The target is a DUF5329 domain-containing protein from Pseudoalteromonas, and the sequence here may be just one domain of it.

Target sequence: MKFYLVMFILLNATYSLKSIASTAAEIQHLLTFIEMSHCQYERNGSLHSAYDAKQHISKKYHYYQDDIESAEDFIRLTASKSSLSGKPYLIHCRNSKPTKSSEWLLLELKAFRKQKK

Starting minibinder, 94 residues: LLIYLVIYLIKYLEELFGGEYSDESGEELAKKRPKEFEKIKKEIDEILKKVEKSDVLKTLESAKKEARKLAKSFNENFSAEEKILIINYLKIKL

Here is the predicted structure of the unmutated complex.
């Protein structure tokens, strides 16, 4: 009886730590992906460098941190649209049509998860 | 045009504040003083709503003029710490 209770507690503890580390790893991957993209971020009609975009998204991350429980929450709250204008952020990469930042990051998240299977 | 008002408001506040703001200081202060930050957020939202409703923002030049007027008012009526919180919040909204 004691053995099963200890095993249950240990399994739940390791599962929770793995889930937290996975989400943090996914968010860090997306921040690095943004910074290293060599793409420009269109925000409120102005183009910003990948570095400036990463810095701004990081500011929003710290602001929304308590509301972020997944990498999808991170994308939705920090990297999708201006809260002032409601306009979506657009990403401008070489040889590509501008796309929504949210769609771009969700595709990268999916690829990252597939790689980690 | 409200977006341009906010962009220029940040610029003018940073000029008046003399470079005391950094992104790190704004984020740190907001975390340290959550009740003060919530008060600032409400005040700024209210002011921006009033400016938008007033229909004074008709051109880029009027947006710059209103932004400079607001920056001077904020500099006179808010403490150094409150100005840091204001700049931090305005940047988050963009």
């Amino acid at each position: 009886m004691k053995f099963y209770l200890v095993m249950f507690i240990l399994l739940n503890a390791t599962y929770s730590l793995k889930s937290i580390a996975s989400t943090a790893a996914e968010i860090q991957h997306l921040l690095t992906f943004i910074e290293m993209s060599h793409c420009q971020y269109e925000r409120n009609g102005s183009l910003h460098s990948a570095y400036d975009a990463k810095q701004h998204i990081s500011k929003k991350y710290h602001y929304y941190q308590d509301d972020i429980e997944s990498a999808e929450d991170f994308i939705r709250l920090t990297a999708s649209k201006s809260s002032l204008s409601g306009k979506p952020y657009l990403i401008h990469c070489r040889n590509s049509k501008p796309t929504k930042s949210s769609e771009w990051l969700l595709l990268e998240l999916k690829a990252f998860r597939k790689q980690k299977k | 045009l409200l977006i341009y008002l906010v962009i220029y408001l940040i610029k003018y506040l940073e000029e008046l504040f003399g470079g005391e703001y950094s992104d790190e200081s704004g984020e740190e202060l907001a975390k340290k003083r959550p009740k003060e930050f919530e008060k600032i957020k409400k005040e700024i939202d209210e002011i921006l709503k009033k400016v938008e409703k007033s229909d004074v923002l008709k051109t880029l030049e009027s947006a710059k003029k209103e932004a400079r007027k607001l920056a001077k008012s904020f500099n006179e009526n808010f403490s150094a710490e409150e100005k840091i919180l204001i700049i931090n919040y305005l940047k988050i909204k963009l």

The site on the target has two parts: a helical surface carrying H56, K59, K60, H62 and Y63, and a patch of loops carrying N44, S82, S83, L84, S85 and Y89, with R43 on an adjoining strand. Every structure and outcome here is computed rather than measured, with each change judged by how a prediction model rates the interface.

Each candidate makes a few replacements in the current lead, the best binder so far, beginning with the starting design.

## Candidate 1: positions 2, 23 and 27

Problem: Binder L2 rests on target L84. Binder D23 and E27 both form salt bridges with target K59, and E27 also hydrogen-bonds to H62. What happens with L2->V, D23->E and E27->L?

Solution: The candidate ranks far lower, and the model cannot place it confidently. Removing one acid beside K59 and lengthening the other may contribute, though their effects cannot be separated from that of the valine.

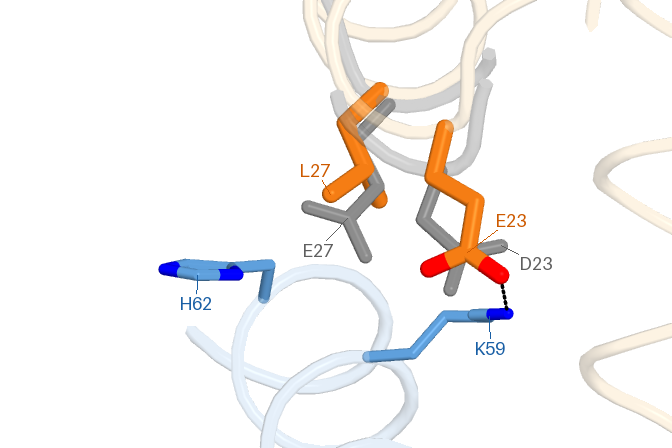
E27->L and D23->E beside target K59 and H62, with old side chains in gray, new ones in orange and target residues in blue. Throughout, dashed lines are the polar contacts of just the one model drawn; the discussion ignores those that don't recur across predictions.

## Candidate 2: positions 91 and 94

Problem: Binder K91 lies against target K59 and bonds through its backbone to H56, while the backbone of binder L94 bonds to target N44, S82 and Y89. How do K91->W and L94->N fare?

Solution: They rank lower. W91 keeps both contacts, and N94 adds a hydrogen bond to N44 but loses target Y89. Binder I3 also leaves S85, and E27 loses its salt bridge, suggesting a shift that spreads across the interface.

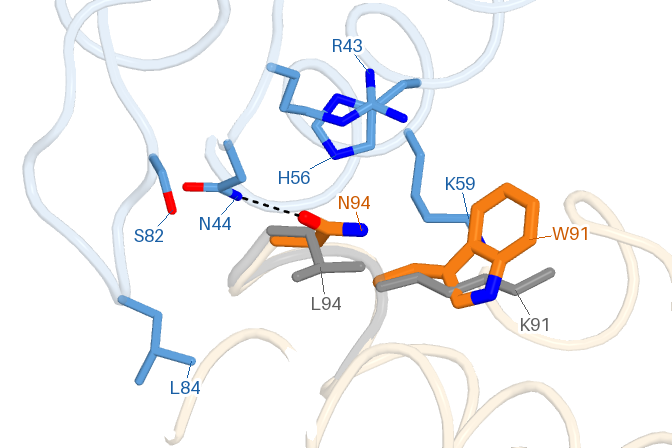
L94->N and K91->W among target N44, H56, K59 and S82.

## Candidate 3: positions 27 and 88

Problem: Binder E27 engages target K59 and H62, and binder N88 hydrogen-bonds to K59. What do E27->N and N88->G do?

Solution: This pair ranks far lower, with no reliable predicted complex. Two partners of K59 change at once, and glycine may also loosen the binder's fifth helix.

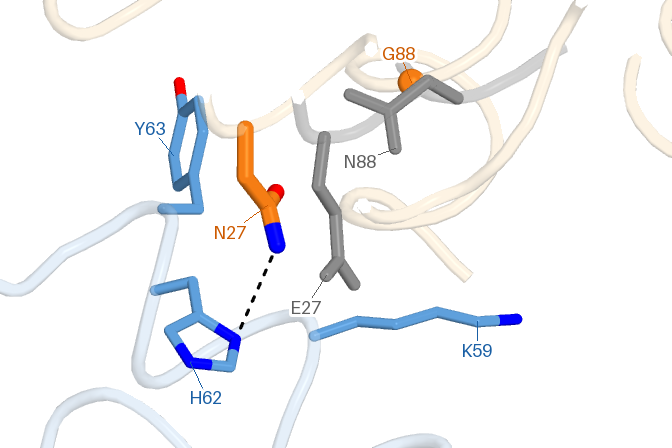
E27->N and N88->G near target K59, H62 and Y63.

## Candidate 4: positions 26 and 48

Problem: Neither G26 nor L48 in the binder touches the target consistently. Where do G26->L and L48->F leave the design?

Solution: It ranks lower. L26 only grazes target K59, F48 makes no steady contact, and binder D23 stops packing against K59. The added bulk may disturb its neighbours while offering little in return.

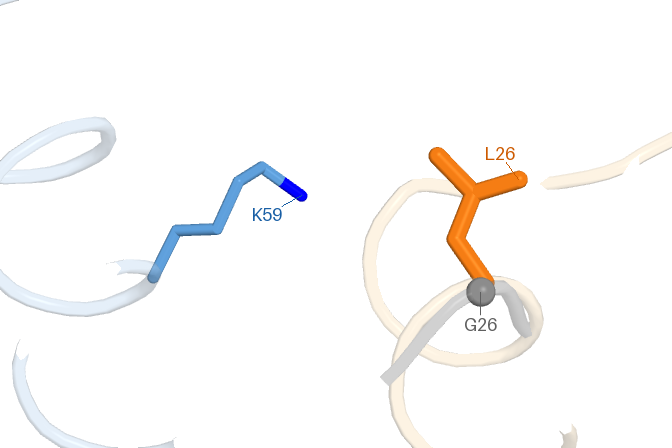
G26->L beside target K59.

## Candidate 5: positions 3 and 88

Problem: Binder I3 sits against target N44 and S85, while N88 bonds to target K59. What if both become charged, through I3->K and N88->E?

Solution: The result ranks far lower, and its placement is uncertain. Glutamate could in principle pair with K59, but charges are costly to bury, which may count against either replacement.

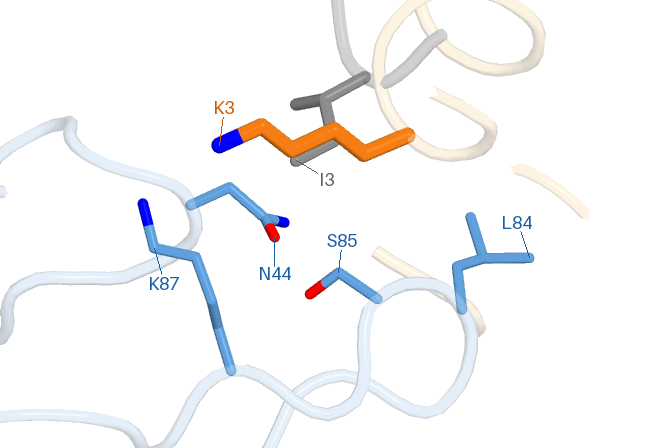
I3->K near target N44, L84, S85 and K87.

## Candidate 6: positions 3, 88 and 93

Problem: Binder K93 leans on target L84 and makes backbone hydrogen bonds with S82, S83 and L84. Binder I3 meets N44 and S85, and N88 meets K59. What comes of I3->M, N88->D and K93->Y?

Solution: Together they rank far lower. No trustworthy complex emerges, so there are no contacts to reveal which replacement matters.

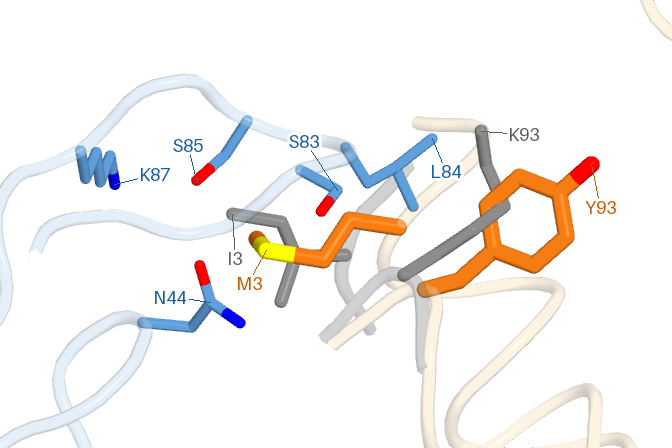
K93->Y and I3->M around target N44, S83, L84 and S85.

## Candidate 7: positions 89, 91 and 92

Problem: In the binder's fifth helix, Y89 brushes target Y63, K91 contacts H56 and K59, and I92 lies against K59 and Y63. How does the design respond to Y89->T, K91->S and I92->M?

Solution: It ranks far lower and has no convincing docked arrangement. Two long side chains give way to short polar ones, which plausibly weakens the packing around this helix.

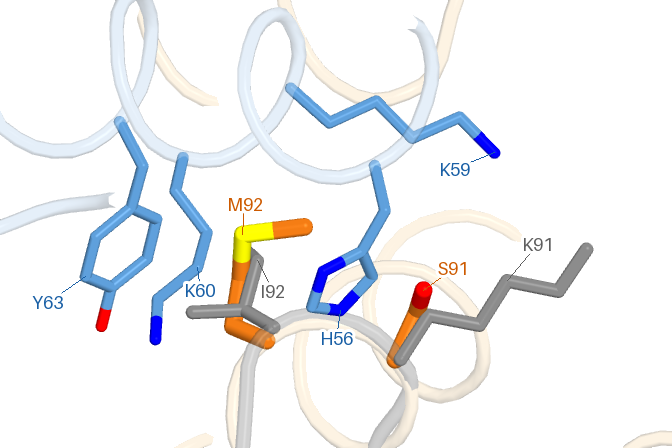
I92->M and K91->S with target H56, K59, K60 and Y63.

## Candidate 8: positions 21, 27 and 92

Problem: Binder Y21, E27 and I92 all contact target K59, with E27 also reaching H62 and I92 reaching Y63. What is the effect of Y21->W, E27->W and I92->A?

Solution: The trio ranks far lower, leaving the model unsure where the binder sits. Alanine probably covers too little of K59 and Y63, and the tryptophans may crowd the site.

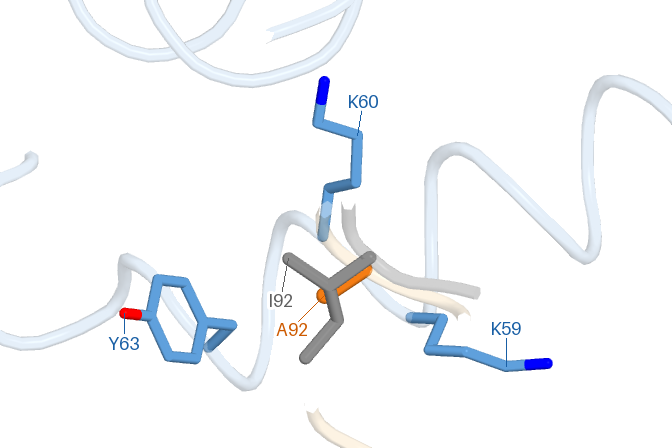
I92->A facing target K59, K60 and Y63.

## Candidate 9: positions 3 and 40

Problem: Binder I3 touches target N44 and S85, whereas binder I40 has no steady target contact. What follows when I3->V and I40->V trim one carbon from each?

Solution: The candidate ranks higher and becomes the current lead, carrying both valines forward. V3 keeps N44 and S85 and adds target L84, so the shorter branched side chain may fit the loops more snugly. V40 still makes no steady contact, but could contribute through the fold.

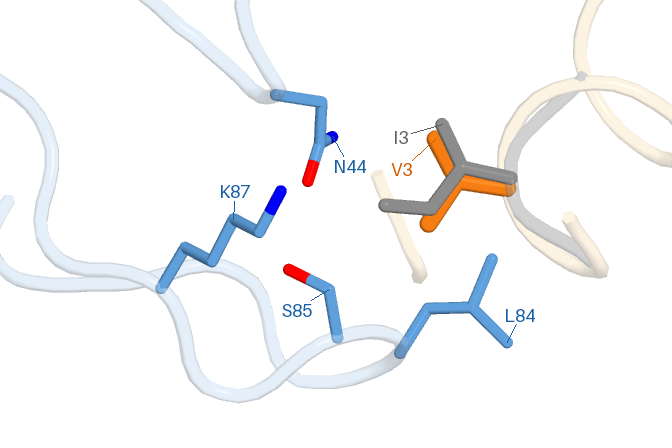
I3->V near target N44, L84, S85 and K87.

## Candidate 10: positions 30 and 92

Problem: Binder A30 has no regular partner on the target, and binder I92 covers K59 and Y63. How do A30->R and I92->V compare with the current lead?

Solution: They rank lower. R30 reaches target Y63 and bonds to the backbone of H62, and V92 keeps both partners. However, binder Y21 and E27 lose their contacts with K59, which may outweigh the gains.

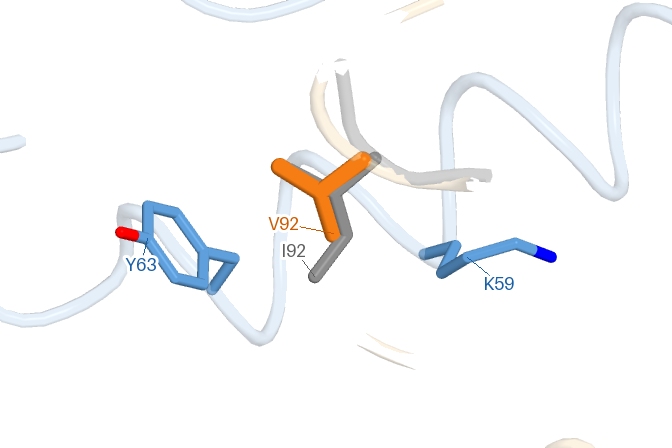
I92->V beside target K59 and Y63.

## Candidate 11: positions 27, 30 and 88

Problem: Binder E27 forms a salt bridge with target K59 and a hydrogen bond with H62, A30 makes no steady contact, and N88 bonds to K59. What about E27->R, A30->R and N88->Y?

Solution: This combination ranks higher, and all three replacements join the current lead. R27 lies against H62, Y88 against target Y63, and R30 both touches Y63 and bonds to its backbone. Binder I92 gains target K60, while binder Y21 loses K59 and binder K41 loses Y63. Broader coverage of the aromatic Y63 seems to repay the lost polar contacts, though no single replacement can take the credit.

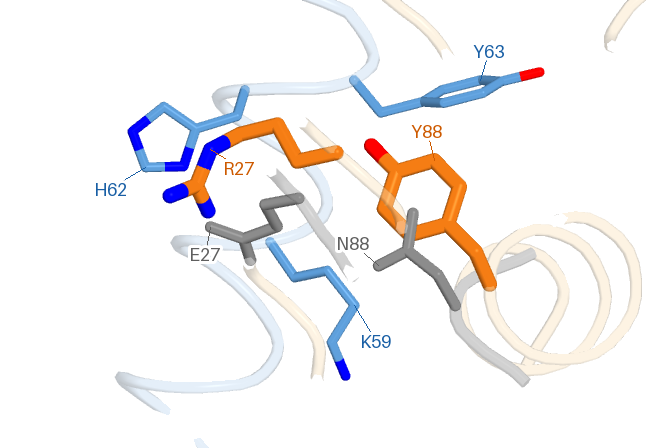
E27->R and N88->Y with target K59, H62 and Y63.

## Candidate 12: positions 2 and 94

Problem: Binder L2 rests on target L84, and the backbone of binder L94 bonds to target N44, S82 and Y89. Where do L2->A and L94->I rank?

Solution: Far lower. A2 hardly reaches L84, I94 keeps only the N44 bond, and binder K93 loses a backbone bond to target S83. The likely cause is thinner cover for L84 combined with a poorly seated chain end.

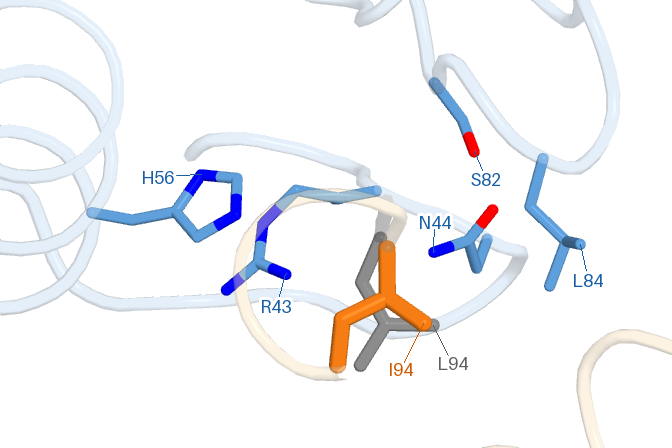
L94->I among target R43, N44, S82 and L84.

## Candidate 13: positions 6, 23 and 94

Problem: Binder V6 touches target L84, D23 pairs with target K59, and L94 bonds to the target's loops. What do V6->I, D23->E and L94->K bring?

Solution: The design ranks far lower, without a dependable position on the target. Lysine is the biggest chemical change and a natural suspect, but either conservative replacement could also spoil a close fit.

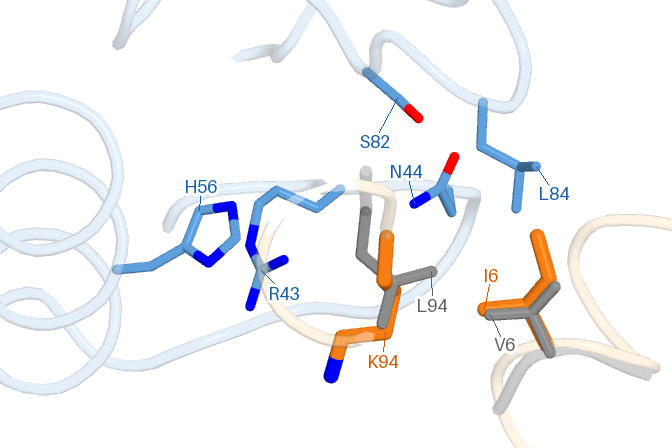
L94->K and V6->I, overlaid on the earlier design's pose, near target N44, S82 and L84.

## Candidate 14: positions 30, 48 and 94

Problem: In the current lead, R30 contacts target Y63, L48 just skims target L84, and L94 bonds to the loops. How do R30->A, L48->F and L94->K turn out?

Solution: They rank far lower, and the model settles on no clear complex. Alanine lacks arginine's reach toward Y63, which may matter. The other two replacements have each appeared in a lower-ranking candidate already, though never alone.

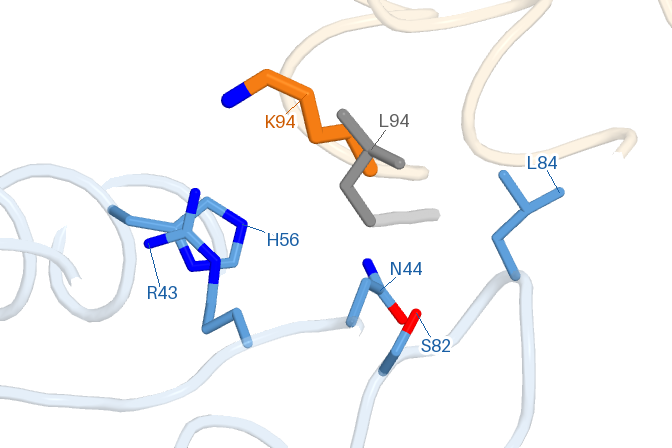
L94->K near target R43, N44, H56 and S82.

## Candidate 15: positions 6, 27 and 94

Problem: Binder V6 meets target L84, R27 meets target H62, and L94 bonds to target N44, S82 and Y89. What changes with V6->S, R27->Y and L94->H?

Solution: The candidate ranks lower. Y27 retains H62, and H94 keeps all three backbone bonds while adding contacts with N44 and L84. Yet S6 scarcely meets L84 and binder V3 loses S85, pointing to weaker packing by the first helix as a possible cause.

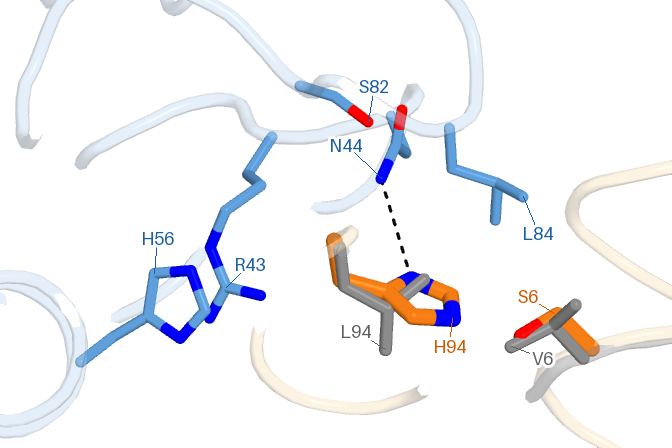
L94->H and V6->S around target N44, S82 and L84.

## Candidate 16: positions 27, 30 and 92

Problem: Binder R27 and R30 contact target H62 and Y63 respectively, and binder I92 spans K59, K60 and Y63. What results from R27->L, R30->Y and I92->V?

Solution: This set ranks lower. L27 and Y30 preserve the arginines' contacts, but V92 misses K60. Binder K91 now packs against K59, while D23 ceases to. Valine may be a little short here, which would also fit candidate 10.

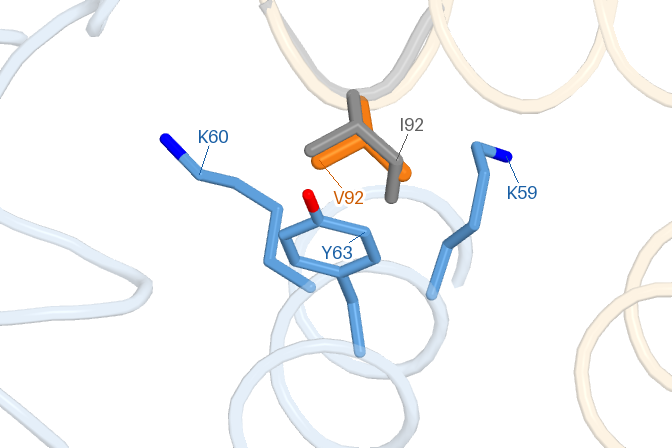
I92->V facing target K59, K60 and Y63.

## Candidate 17: positions 3, 30 and 89

Problem: Binder V3 nestles among target N44, L84 and S85. Binder R30 engages target Y63, which the binder's Y89 touches lightly. How do V3->F, R30->V and Y89->K perform?

Solution: They rank far lower, and the predicted docking is unreliable. Phenylalanine may be too large for the space by the loops, and valine too short to reach Y63.

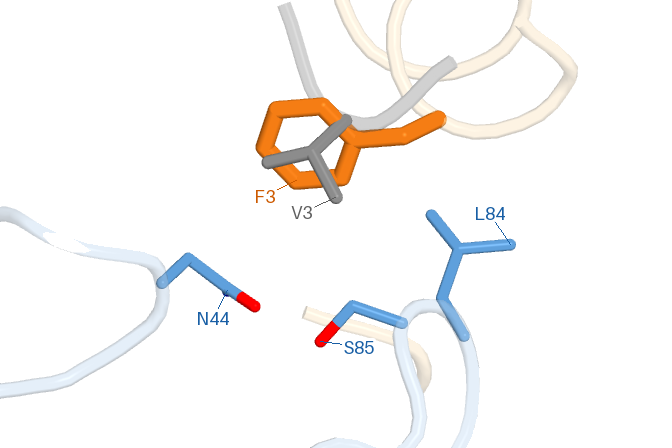
V3->F beside target N44, L84 and S85.

## Candidate 18: positions 1, 14 and 93

Problem: Binder L1 and E14 lack steady target contacts, while K93 leans on target L84 and bonds through its backbone to S82, S83 and L84. What happens with L1->M, E14->K and K93->R?

Solution: The design ranks higher, and the current lead takes on all three. R93 keeps lysine's contacts, packs against S83 and adds hydrogen bonds to that serine's side chain and backbone. Arginine's forked, donor-rich tip is the likeliest explanation, although M1 and K14, still without steady contacts, could act indirectly. Binder K91 also settles against target K59 despite their like charges.

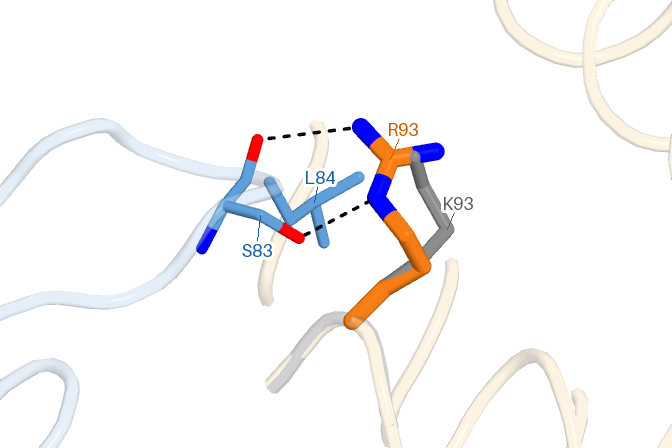
K93->R with target S83 and L84.

## Candidate 19: positions 23, 51 and 93

Problem: Binder D23 forms a salt bridge with target K59, V51 has no steady contact, and R93 bonds to target S82, S83 and L84. Where do D23->K, V51->I and R93->F take the design?

Solution: It ranks far lower, and no credible complex is predicted. K23 probably repels K59, and phenylalanine cannot supply arginine's side-chain hydrogen bonds.

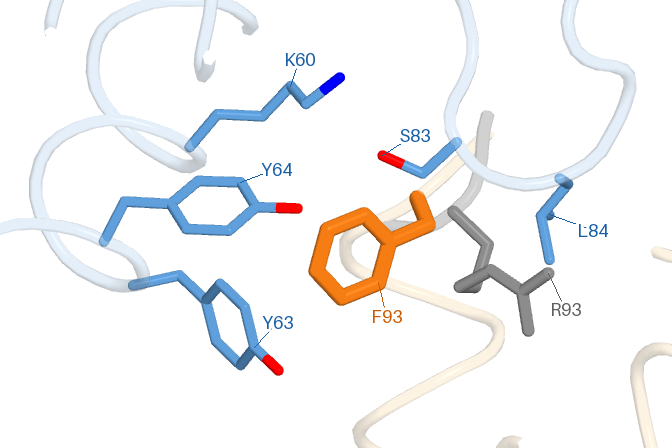
R93->F with target K60, Y63, Y64, S83 and L84.

## What the target wants from a binder

The best design overall is candidate 18, which ranks far higher than the start and has a confidently predicted interface. It carries L1->M, I3->V, E14->K, E27->R, A30->R, I40->V, N88->Y and K93->R.

Final sequence: MLVYLVIYLIKYLKELFGGEYSDESGRELRKKRPKEFEKVKKEIDEILKKVEKSDVLKTLESAKKEARKLAKSFNENFSAEEKILIIYYLKIRL

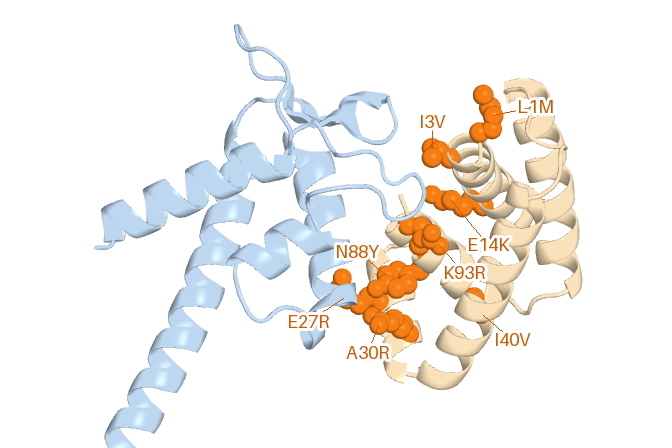
The whole final complex, with the target in pale blue, the binder in pale orange and side chains that differ from the start as orange spheres.

Because replacements always come in groups, the preference at any one position is an inference. At the target's loops, the predictions favor aliphatic cover for L84 from binder L2, V3 and V6, with a compact branched residue at position 3. They also favor arginine at binder position 93, bonding to target S83, and a terminal leucine whose backbone reaches target N44, S82 and Y89.

On the target's helical surface, the predictions favor an aspartate at binder position 23 to pair with K59, and an isoleucine at 92 to span K59, K60 and Y63. Long or aromatic side chains suit the target's rings, with binder R27 on H62 and binder R30, F37 and Y88 around Y63.

The changes to avoid, as modelled, are shrinking binder positions 2 or 6, putting a long or bulky residue at 3, placing glycine or an acid at 88, and using an aromatic at 93. Every candidate that replaces binder D23, I92 or L94 also ranks lower, even when the substitute is chemically similar, so the predictions favor keeping all three.